Fitting a helical minibinder to a sigma-70 region 2 domain protein

The chemical problem at this site is to cover a broad, largely nonpolar surface while accommodating the polar and charged groups scattered around it. Burying aromatic and aliphatic side chains is favorable only if the shapes match, and a polar group shut away from water needs a new partner. The target is an RNA polymerase sigma-70 region 2 domain-containing protein from a marine sediment metagenome, and the binder is a 67-residue minibinder with three helices. All structures and changes in binding here are computed, not measured.

Target sequence: MEMNLIYHRAHHFSQTKGGCFEDLVQEGAVACLEAELSYDPTKHTKLSTWIWWSIERRMRVFCEREARTPHYFEEPPDLPDNRDVIEFLDFMDSIPHDVQVVYSLALLDPKEYAGRNPYECHRMMKETLRGIGWTIDRAHEAIQDAKYWINNTSPTLTRSVQTKATT

Starting binder: MSDSELEFLAILNLLLLFSEDDDSEEEMRKALKTILELYEKAGGRKFSEEEVDAIIEAAKEYRKKNR

This is the structural model for those sequences.
Amino acid sequence: MEMNLIYHRAHHFSQTKGGCFEDLVQEGAVACLEAELSYDPTKHTKLSTWIWWSIERRMRVFCEREARTPHYFEEPPDLPDNRDVIEFLDFMDSIPHDVQVVYSLALLDPKEYAGRNPYECHRMMKETLRGIGWTIDRAHEAIQDAKYWINNTSPTLTRSVQTKATT
Amino acid sequence: MSDSELEFLAILNLLLLFSEDDDSEEEMRKALKTILELYEKAGGRKFSEEEVDAIIEAAKEYRKKNR
């Protein structure tokens, strides 16, 4: 069971969206169980990625429901087998691990980048990656690869190959 | 500066960090869409089409000035 992930995400949503921490932990535990039961190992998506997405979606829907309506009855969230969601998770699993780390760091605390220019963002990203034990060459390469993958990414898996290379 | 303005500047800087200097507007819009989808999945808010357009225009102006 991914209890450390559940606690981390429950704390995040409690702080940012105002949901009750204990309720969010329970939602995360339900999401984990349902993800394991619905997981299809014949797809490209790893179980850990499927669990992560299931936790995020369930907690987000819970917080949006709590903020929006004073209902007696809470409707369950959409099942985590939504085609667009699955295609996005397949993309995250298809890119290099180091690129996934770069995107995650950038997007989990974006205000670190708000008062800076791109040059400073690049340096700060490298410093953060160095802080988790990466070499400067590994950090540099991961950020350069992120530039490639961001433009070669589609939420829809059916991409037309761009055949007009200028030579 | 408001939280929305901080988020706008953050997303603009991430677009500039993760895109190439010679990317077309179409490629920048695609990159921005990916960034915003990842941001939403990480717990971030949705950006309006007006904000998306503003980010693209700001990125184009930055590229012009910093060639």

Helices 1 and 2 of the binder supply most of the starting interface. Each trial makes several swaps in the working design and is compared with it. Swapped residues always belong to the binder, and the partners they touch belong to the target.

Trial 1 combines A10R, L14Y and L16M in helix 1 with Y62K in helix 3. A10 lies against the target's P110 and A114, L14 against A106, and both L16 and Y62 against P118. Predicted affinity decreases sharply, and no reliable bound structure emerges. Arginine and tyrosine may be too bulky for their nonpolar sites, though the swaps cannot be judged separately.

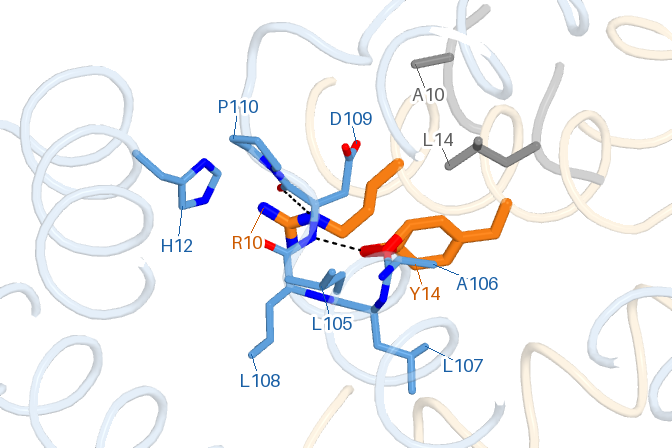
L14Y and A10R near target residues A106, L107 and P110, with old side chains gray, new ones orange and the target's residues blue. Each close-up shows one of several predicted models, with close polar atoms joined by dashes; only those that persist from model to model count as bonds in the text.

Trial 2 makes F18I, D23E and A31I. F18, in helix 1, rests among the target's V102, Y103, A106, A146 and I150. The loop residue D23 grazes N151, and A31 in helix 2 grazes I150 and N151. The variant is predicted to bind more weakly. Its placement is uncertain, so neither the lost ring nor crowding at position 31 can be established as the cause.

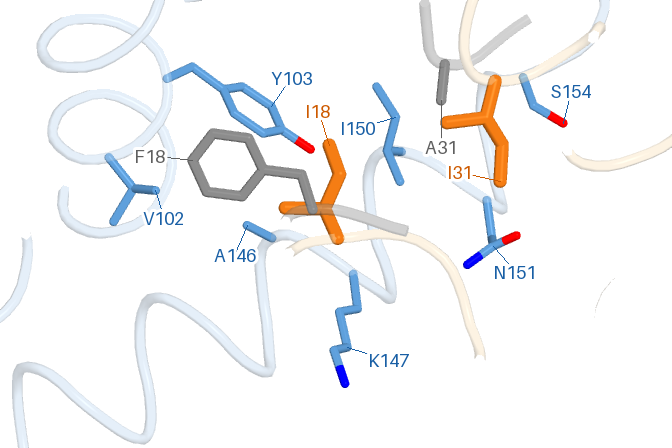
F18I and A31I beside the target's V102, Y103, I150 and N151.

Trial 3 brings L14F, L16I, F18V and L38V. The first three positions face the target's A106, P118 and the patch around A146, while L38 in helix 2 touches F88 and L107. Predicted affinity decreases, again without a dependable model of the complex. The two valines may be too short to maintain the packing.

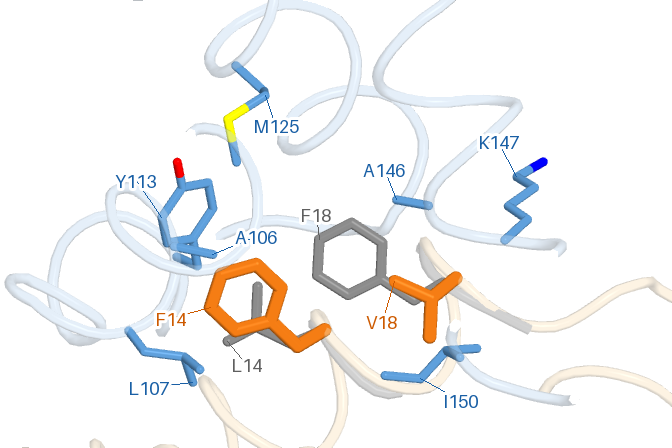
F18V and L14F, with the variant laid onto the earlier design's pose, near the target's A106, M125, A146 and I150.

Trial 4 joins F18I to E20F and K41S. F18 occupies its nonpolar patch, E20 in the following loop brushes the target's K147, and K41 in helix 2 leans on F88. Predicted affinity is essentially unchanged. I18 touches A146, K147 and I150, F20 settles against K147, and S41 only skims V85 and F88. A ring at position 18 thus seems dispensable in this combination. The starting sequence remains the working design.

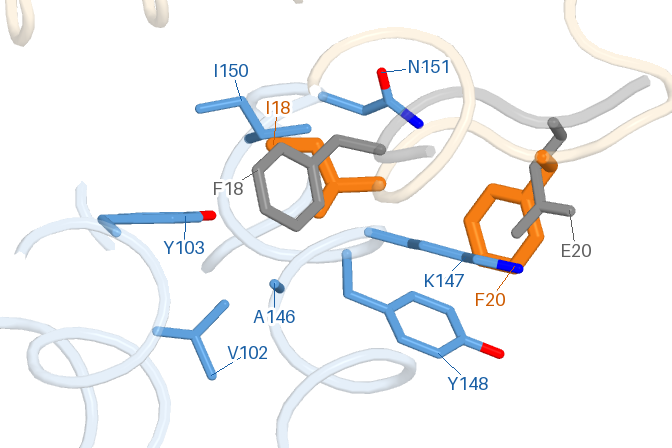
F18I and E20F near the target's A146, K147 and I150.

Trial 5 pairs F18Y with E40D. F18 reaches toward the target's V102 and Y103, whereas E40 in helix 2 has no regular partner. This design is predicted to bind more weakly and cannot be placed with confidence. Burying a tyrosine hydroxyl could be costly, although aspartate is also less favorable in a helix than glutamate.

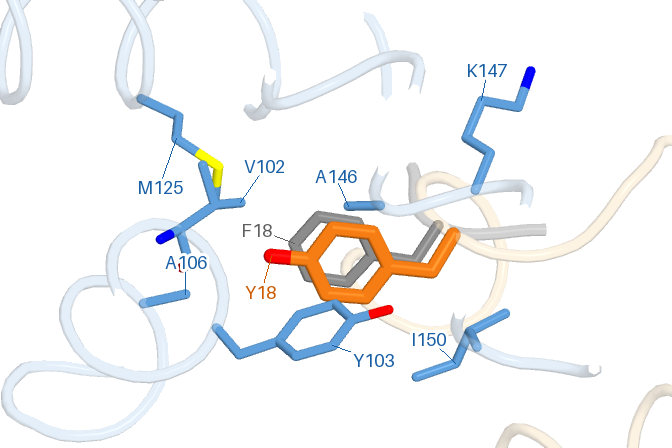
F18Y among the target's V102, Y103, A106 and A146.

Trial 6 tests N13M and Y62L. N13 in helix 1 hydrogen-bonds to the backbone of the target's Y113 and touches N117 and C121, while Y62 meets P118. There is a large decrease in predicted affinity, with no trustworthy pose. Methionine cannot reproduce the amide's hydrogen bond, and leucine gives up a ring against proline, so either could contribute.

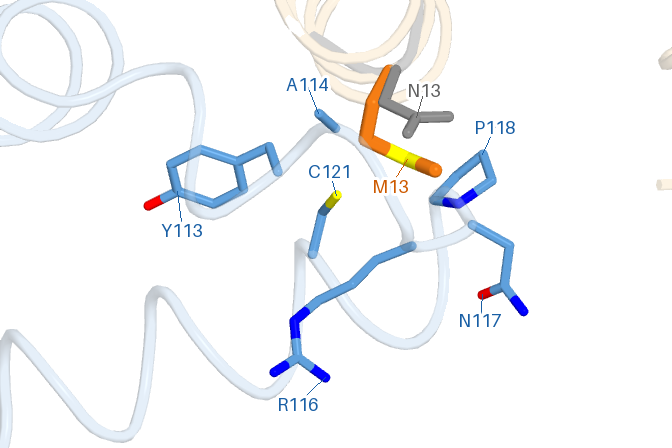
N13M, with the variant laid onto the earlier design's pose, near the target's Y113, N117 and C121.

Trial 7 introduces L17V, F18M and E40R. L17 in helix 1 contacts the target's H122 and I143, F18 sits against A146 and its neighbors, and E40 is free of the target. Predicted binding stays about level. V17 meets P118, C121, H122 and M125, M18 meets M125, A146, K147 and I150, and R40 finds no steady partner. This surface appears to accept several nonpolar shapes, but the swaps are not kept.

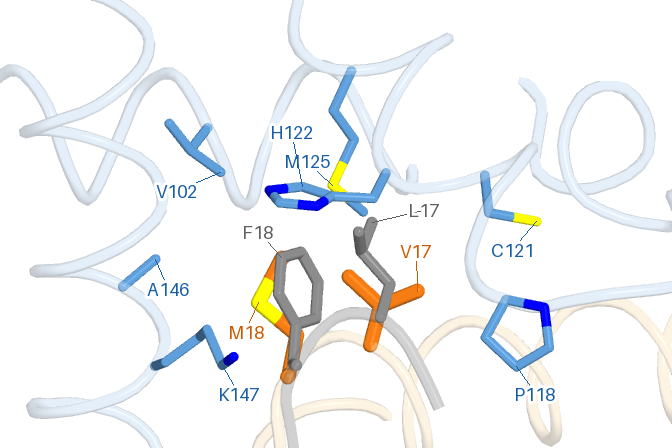
F18M and L17V near the target's C121, H122, M125 and A146.

Trial 8 makes L16M and G43Y. L16 lies on the target's P118, and G43, just past helix 2, barely reaches K17 and R60. Predicted affinity decreases. M16 touches N117 and P118, and Y43 hydrogen-bonds to the backbone of L107, but the binder shifts, separating its A10 from A114 and its L38 from L107. The new bond may not repay the disturbed packing.

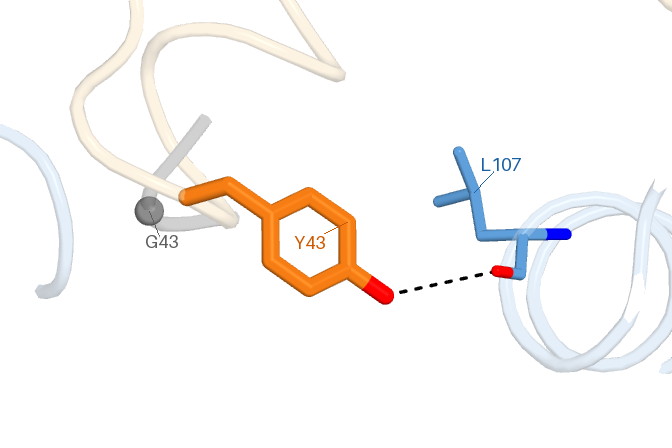
G43Y beside the target's L107, with the old binder laid onto the new pose.

Trial 9 combines N13I with G44D. N13 makes its bond to the target's Y113 backbone, and the loop residue G44 has no stable contact. The variant is predicted to bind far more weakly, and its position is unresolved. Both nonpolar replacements of N13 now accompany large losses, suggesting that its amide matters, though neither was tested alone.

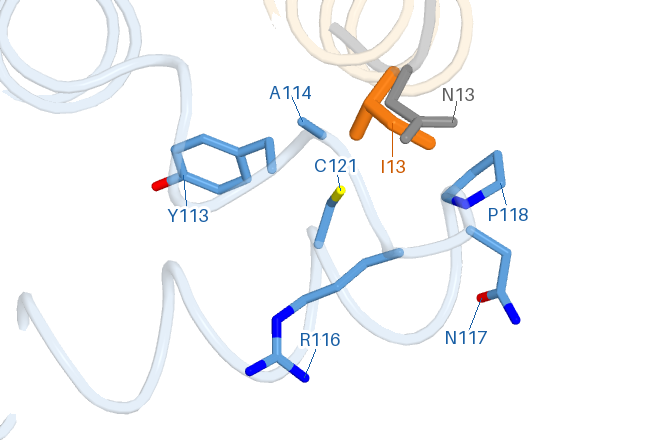
N13I, with the variant laid onto the earlier design's pose, beside the target's Y113, N117 and P118.

Trial 10 tries L9I and Y62F. L9 in helix 1 touches the target's A114, and Y62 touches P118. Predicted affinity hardly moves. I9 keeps A114, and F62 keeps P118 while reaching N117, so the tyrosine hydroxyl seems unnecessary. The working design is still the starting sequence.

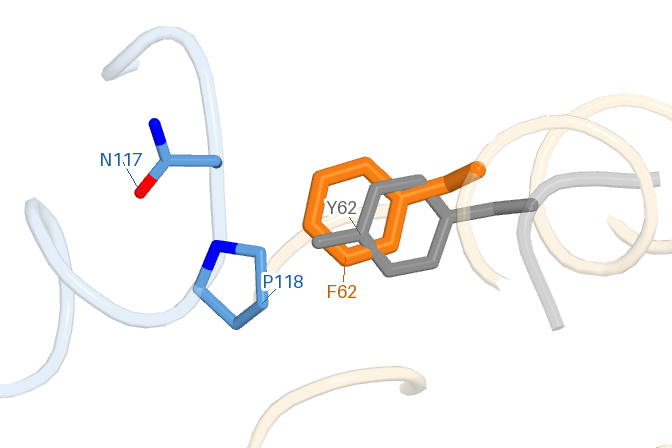
Y62F next to the target's N117 and P118.

Trial 11 makes E40Y and A42M in helix 2. E40 has no lasting contact, and A42 touches only the target's L107. Predicted affinity increases greatly. M42 extends among F88, S104, L107 and L108, whereas Y40 just grazes D84. The likeliest explanation is that a long, flexible, nonpolar side chain fills space that alanine left empty, although the pair is not separated. Both swaps enter the working design.

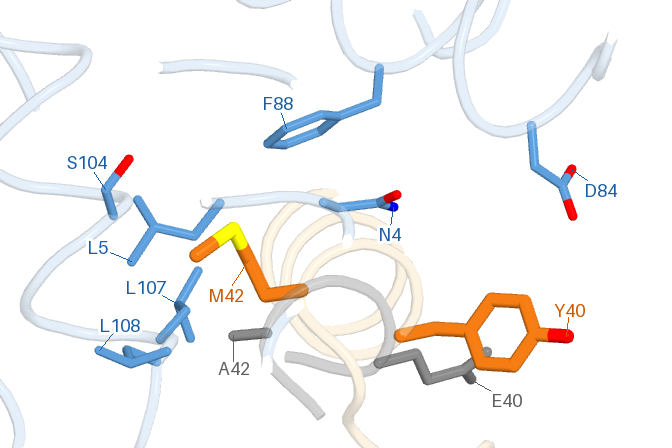
A42M and E40Y near the target's D84, F88, S104, L107 and L108.

Trial 12 adds S24T, L38M and Y62W. S24 is a loop residue without a steady partner, L38 now contacts the target's F88, F91, Y103 and L107, and Y62 rests on P118. The result is predicted to bind more tightly. T24 stays off the interface, M38 trades F88 for M92, and W62 spans P118 and Y119. The binder's M42 also gains a backbone hydrogen bond to the target's R57. Methionine's reach and the broader indole may both improve the fit, and all three swaps are carried forward.

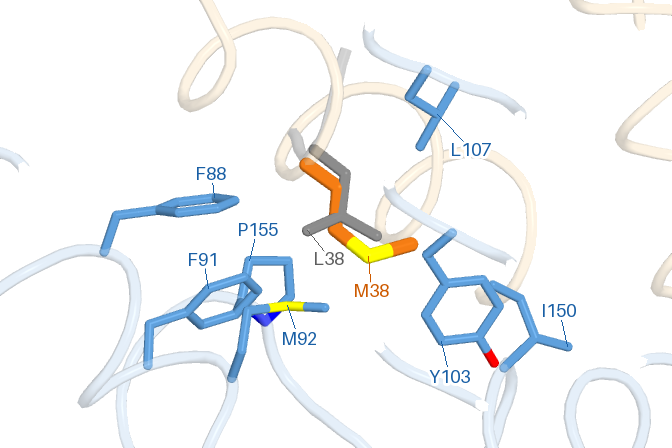
L38M among the target's F88, F91, M92, Y103 and L107.

Trial 13 tests L9I, L17H and E37V. L9 touches the target's A114, L17 sits against H122 and M125, and E37 in helix 2 has no consistent contact. Predicted affinity decreases steeply. I9 retains A114, H17 meets C121, H122 and M125, and V37 brushes F88, while the binder's A31 loses its backbone bond to N151. Since L9I appeared earlier without evident harm, suspicion falls on a polar imidazole in a nonpolar position, or on valine's poor fit to a helix.

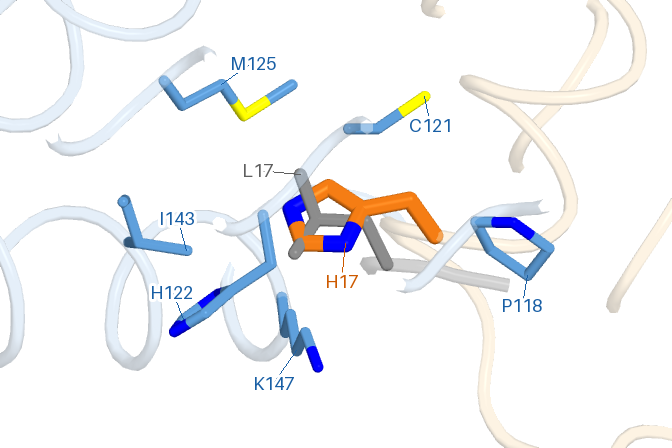
L17H near the target's C121, H122 and M125.

Trial 14 pairs E7F with Y39N. E7 in helix 1 lies along the target's K111, and Y39 in helix 2 covers L107 and P110. This variant is predicted to bind much more weakly. F7 touches P110 and K111, but N39 scarcely reaches either of the tyrosine's partners. Uncovering that nonpolar surface probably hurts, as may removing an acid near a lysine.

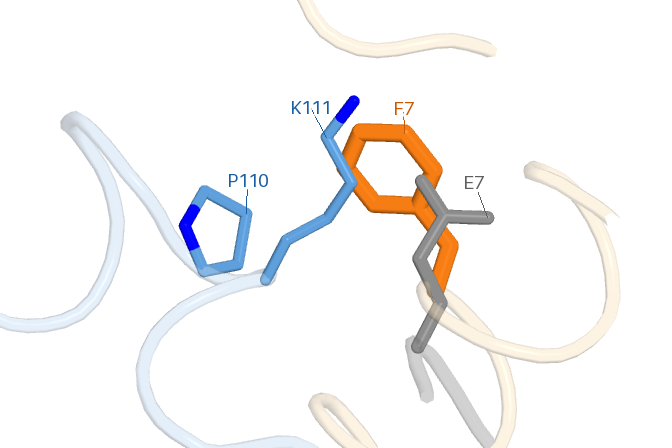
E7F beside the target's P110 and K111.

Trial 15 makes L9K, L14I, L16M and A31S. L9 touches the target's A114, L14 touches A106 and Y113, and L16 touches P118. A31 lies on I150 with its backbone bonded to N151. Predicted affinity is about the same. K9 and M16 keep the old partners, I14 adds L107 and P110, and S31 hydrogen-bonds to N151. Losses elsewhere, including the binder's M42 bond to R57, may offset the additions. The working design is unchanged.

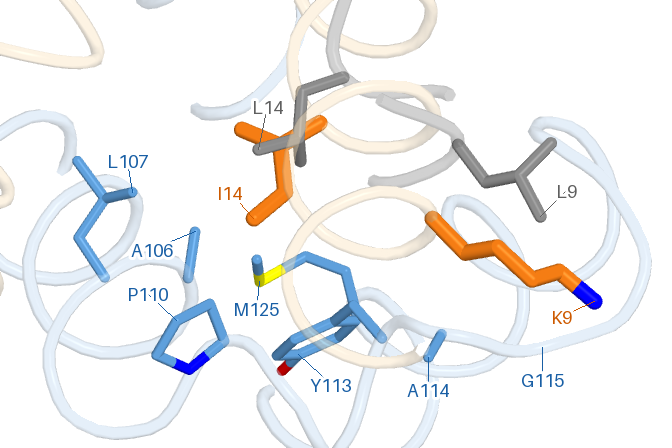
L14I and L9K near the target's A106, L107, P110 and A114.

Trial 16 combines L17I, K30Q, A31T and K41L. L17 contacts the target's H122 and M125, K30 in helix 2 bonds to the backbone of N151, A31 meets I150 and N151, and K41 touches F88. Predicted affinity increases. I17 fits against P118, C121 and H122, Q30 leaves the interface, and T31 hydrogen-bonds to N151. L41 nestles among P80, D84, V85, F88 and T156, and this burial is a plausible source of the gain, though it is not isolated. The binder's N13 loses its bond to Y113, so that particular partner appears dispensable. All four swaps join the working design.

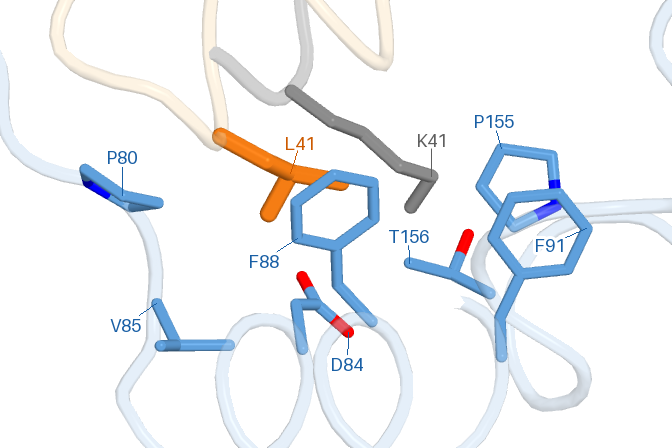
K41L among the target's P80, D84, V85, F88 and T156.

Trial 17 tries Y40L and G44A. Y40 by now lies along the target's D78, L79 and P80 and hydrogen-bonds to the L79 backbone, while G44 has no steady contact. The design is predicted to bind more weakly. L40 barely reaches P80, A44 finds no partner, and the binder's T34 and E37 lose P155 and T156, respectively. Leucine probably cannot replace the tyrosine's combination of ring and hydroxyl, though losing glycine's flexibility may also count.

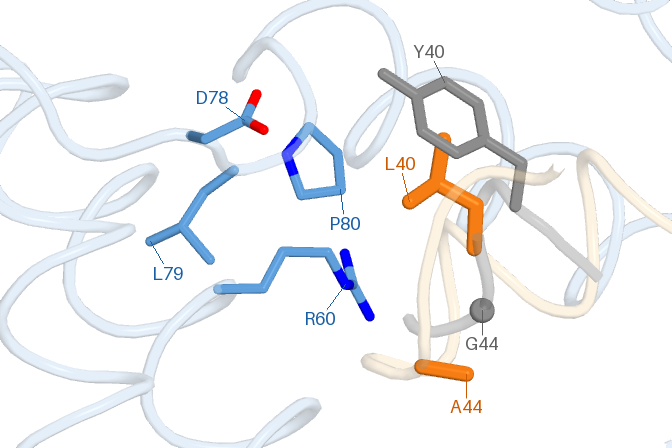
Y40L and G44A near the target's R60, D78, L79 and P80.

The best design is the one from trial 16, carrying L17I, S24T, K30Q, A31T, L38M, E40Y, K41L, A42M and Y62W. It has a confidently modelled interface and is predicted to bind far more tightly than the start.

Final binder: MSDSELEFLAILNLLLIFSEDDDTEEEMRQTLKTILEMYYLMGGRKFSEEEVDAIIEAAKEWRKKNR

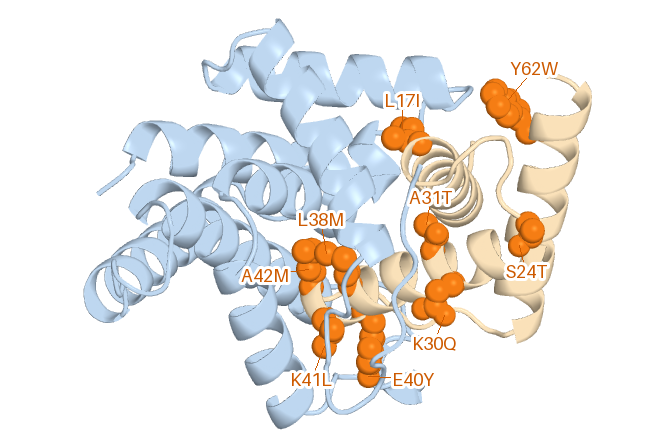
The final complex, with the target pale blue, the binder pale orange and side chains that differ from the start shown as orange spheres.

Allowing for the swaps having come in groups, the predictions favor a well-filled nonpolar face on the binder's helix 2. That means methionines at 38 and 42 against the target's F88, Y103 and L107, and leucine at 41 between P80 and F88. Tyrosines suit position 39, over the target's L107 and P110, and position 40, along its D78 to P80 loop. In helix 1, the models favor a small residue at 10 and nonpolar side chains at 14, 17 and 18, with some freedom of shape, while helix 3 offers an aromatic ring at 62 to the target's P118.

The favored polar contacts come from the binder's N13, which ends up bonded to the target's G115 backbone, T31 to N151, and E37 to T156, with D3 and E20 forming salt bridges to K111 and K147. The predictions argue against nonpolar replacements for N13, added polar groups at 17 or 18, smaller side chains at 39 or 40, and bulk at 43 that may displace the binder.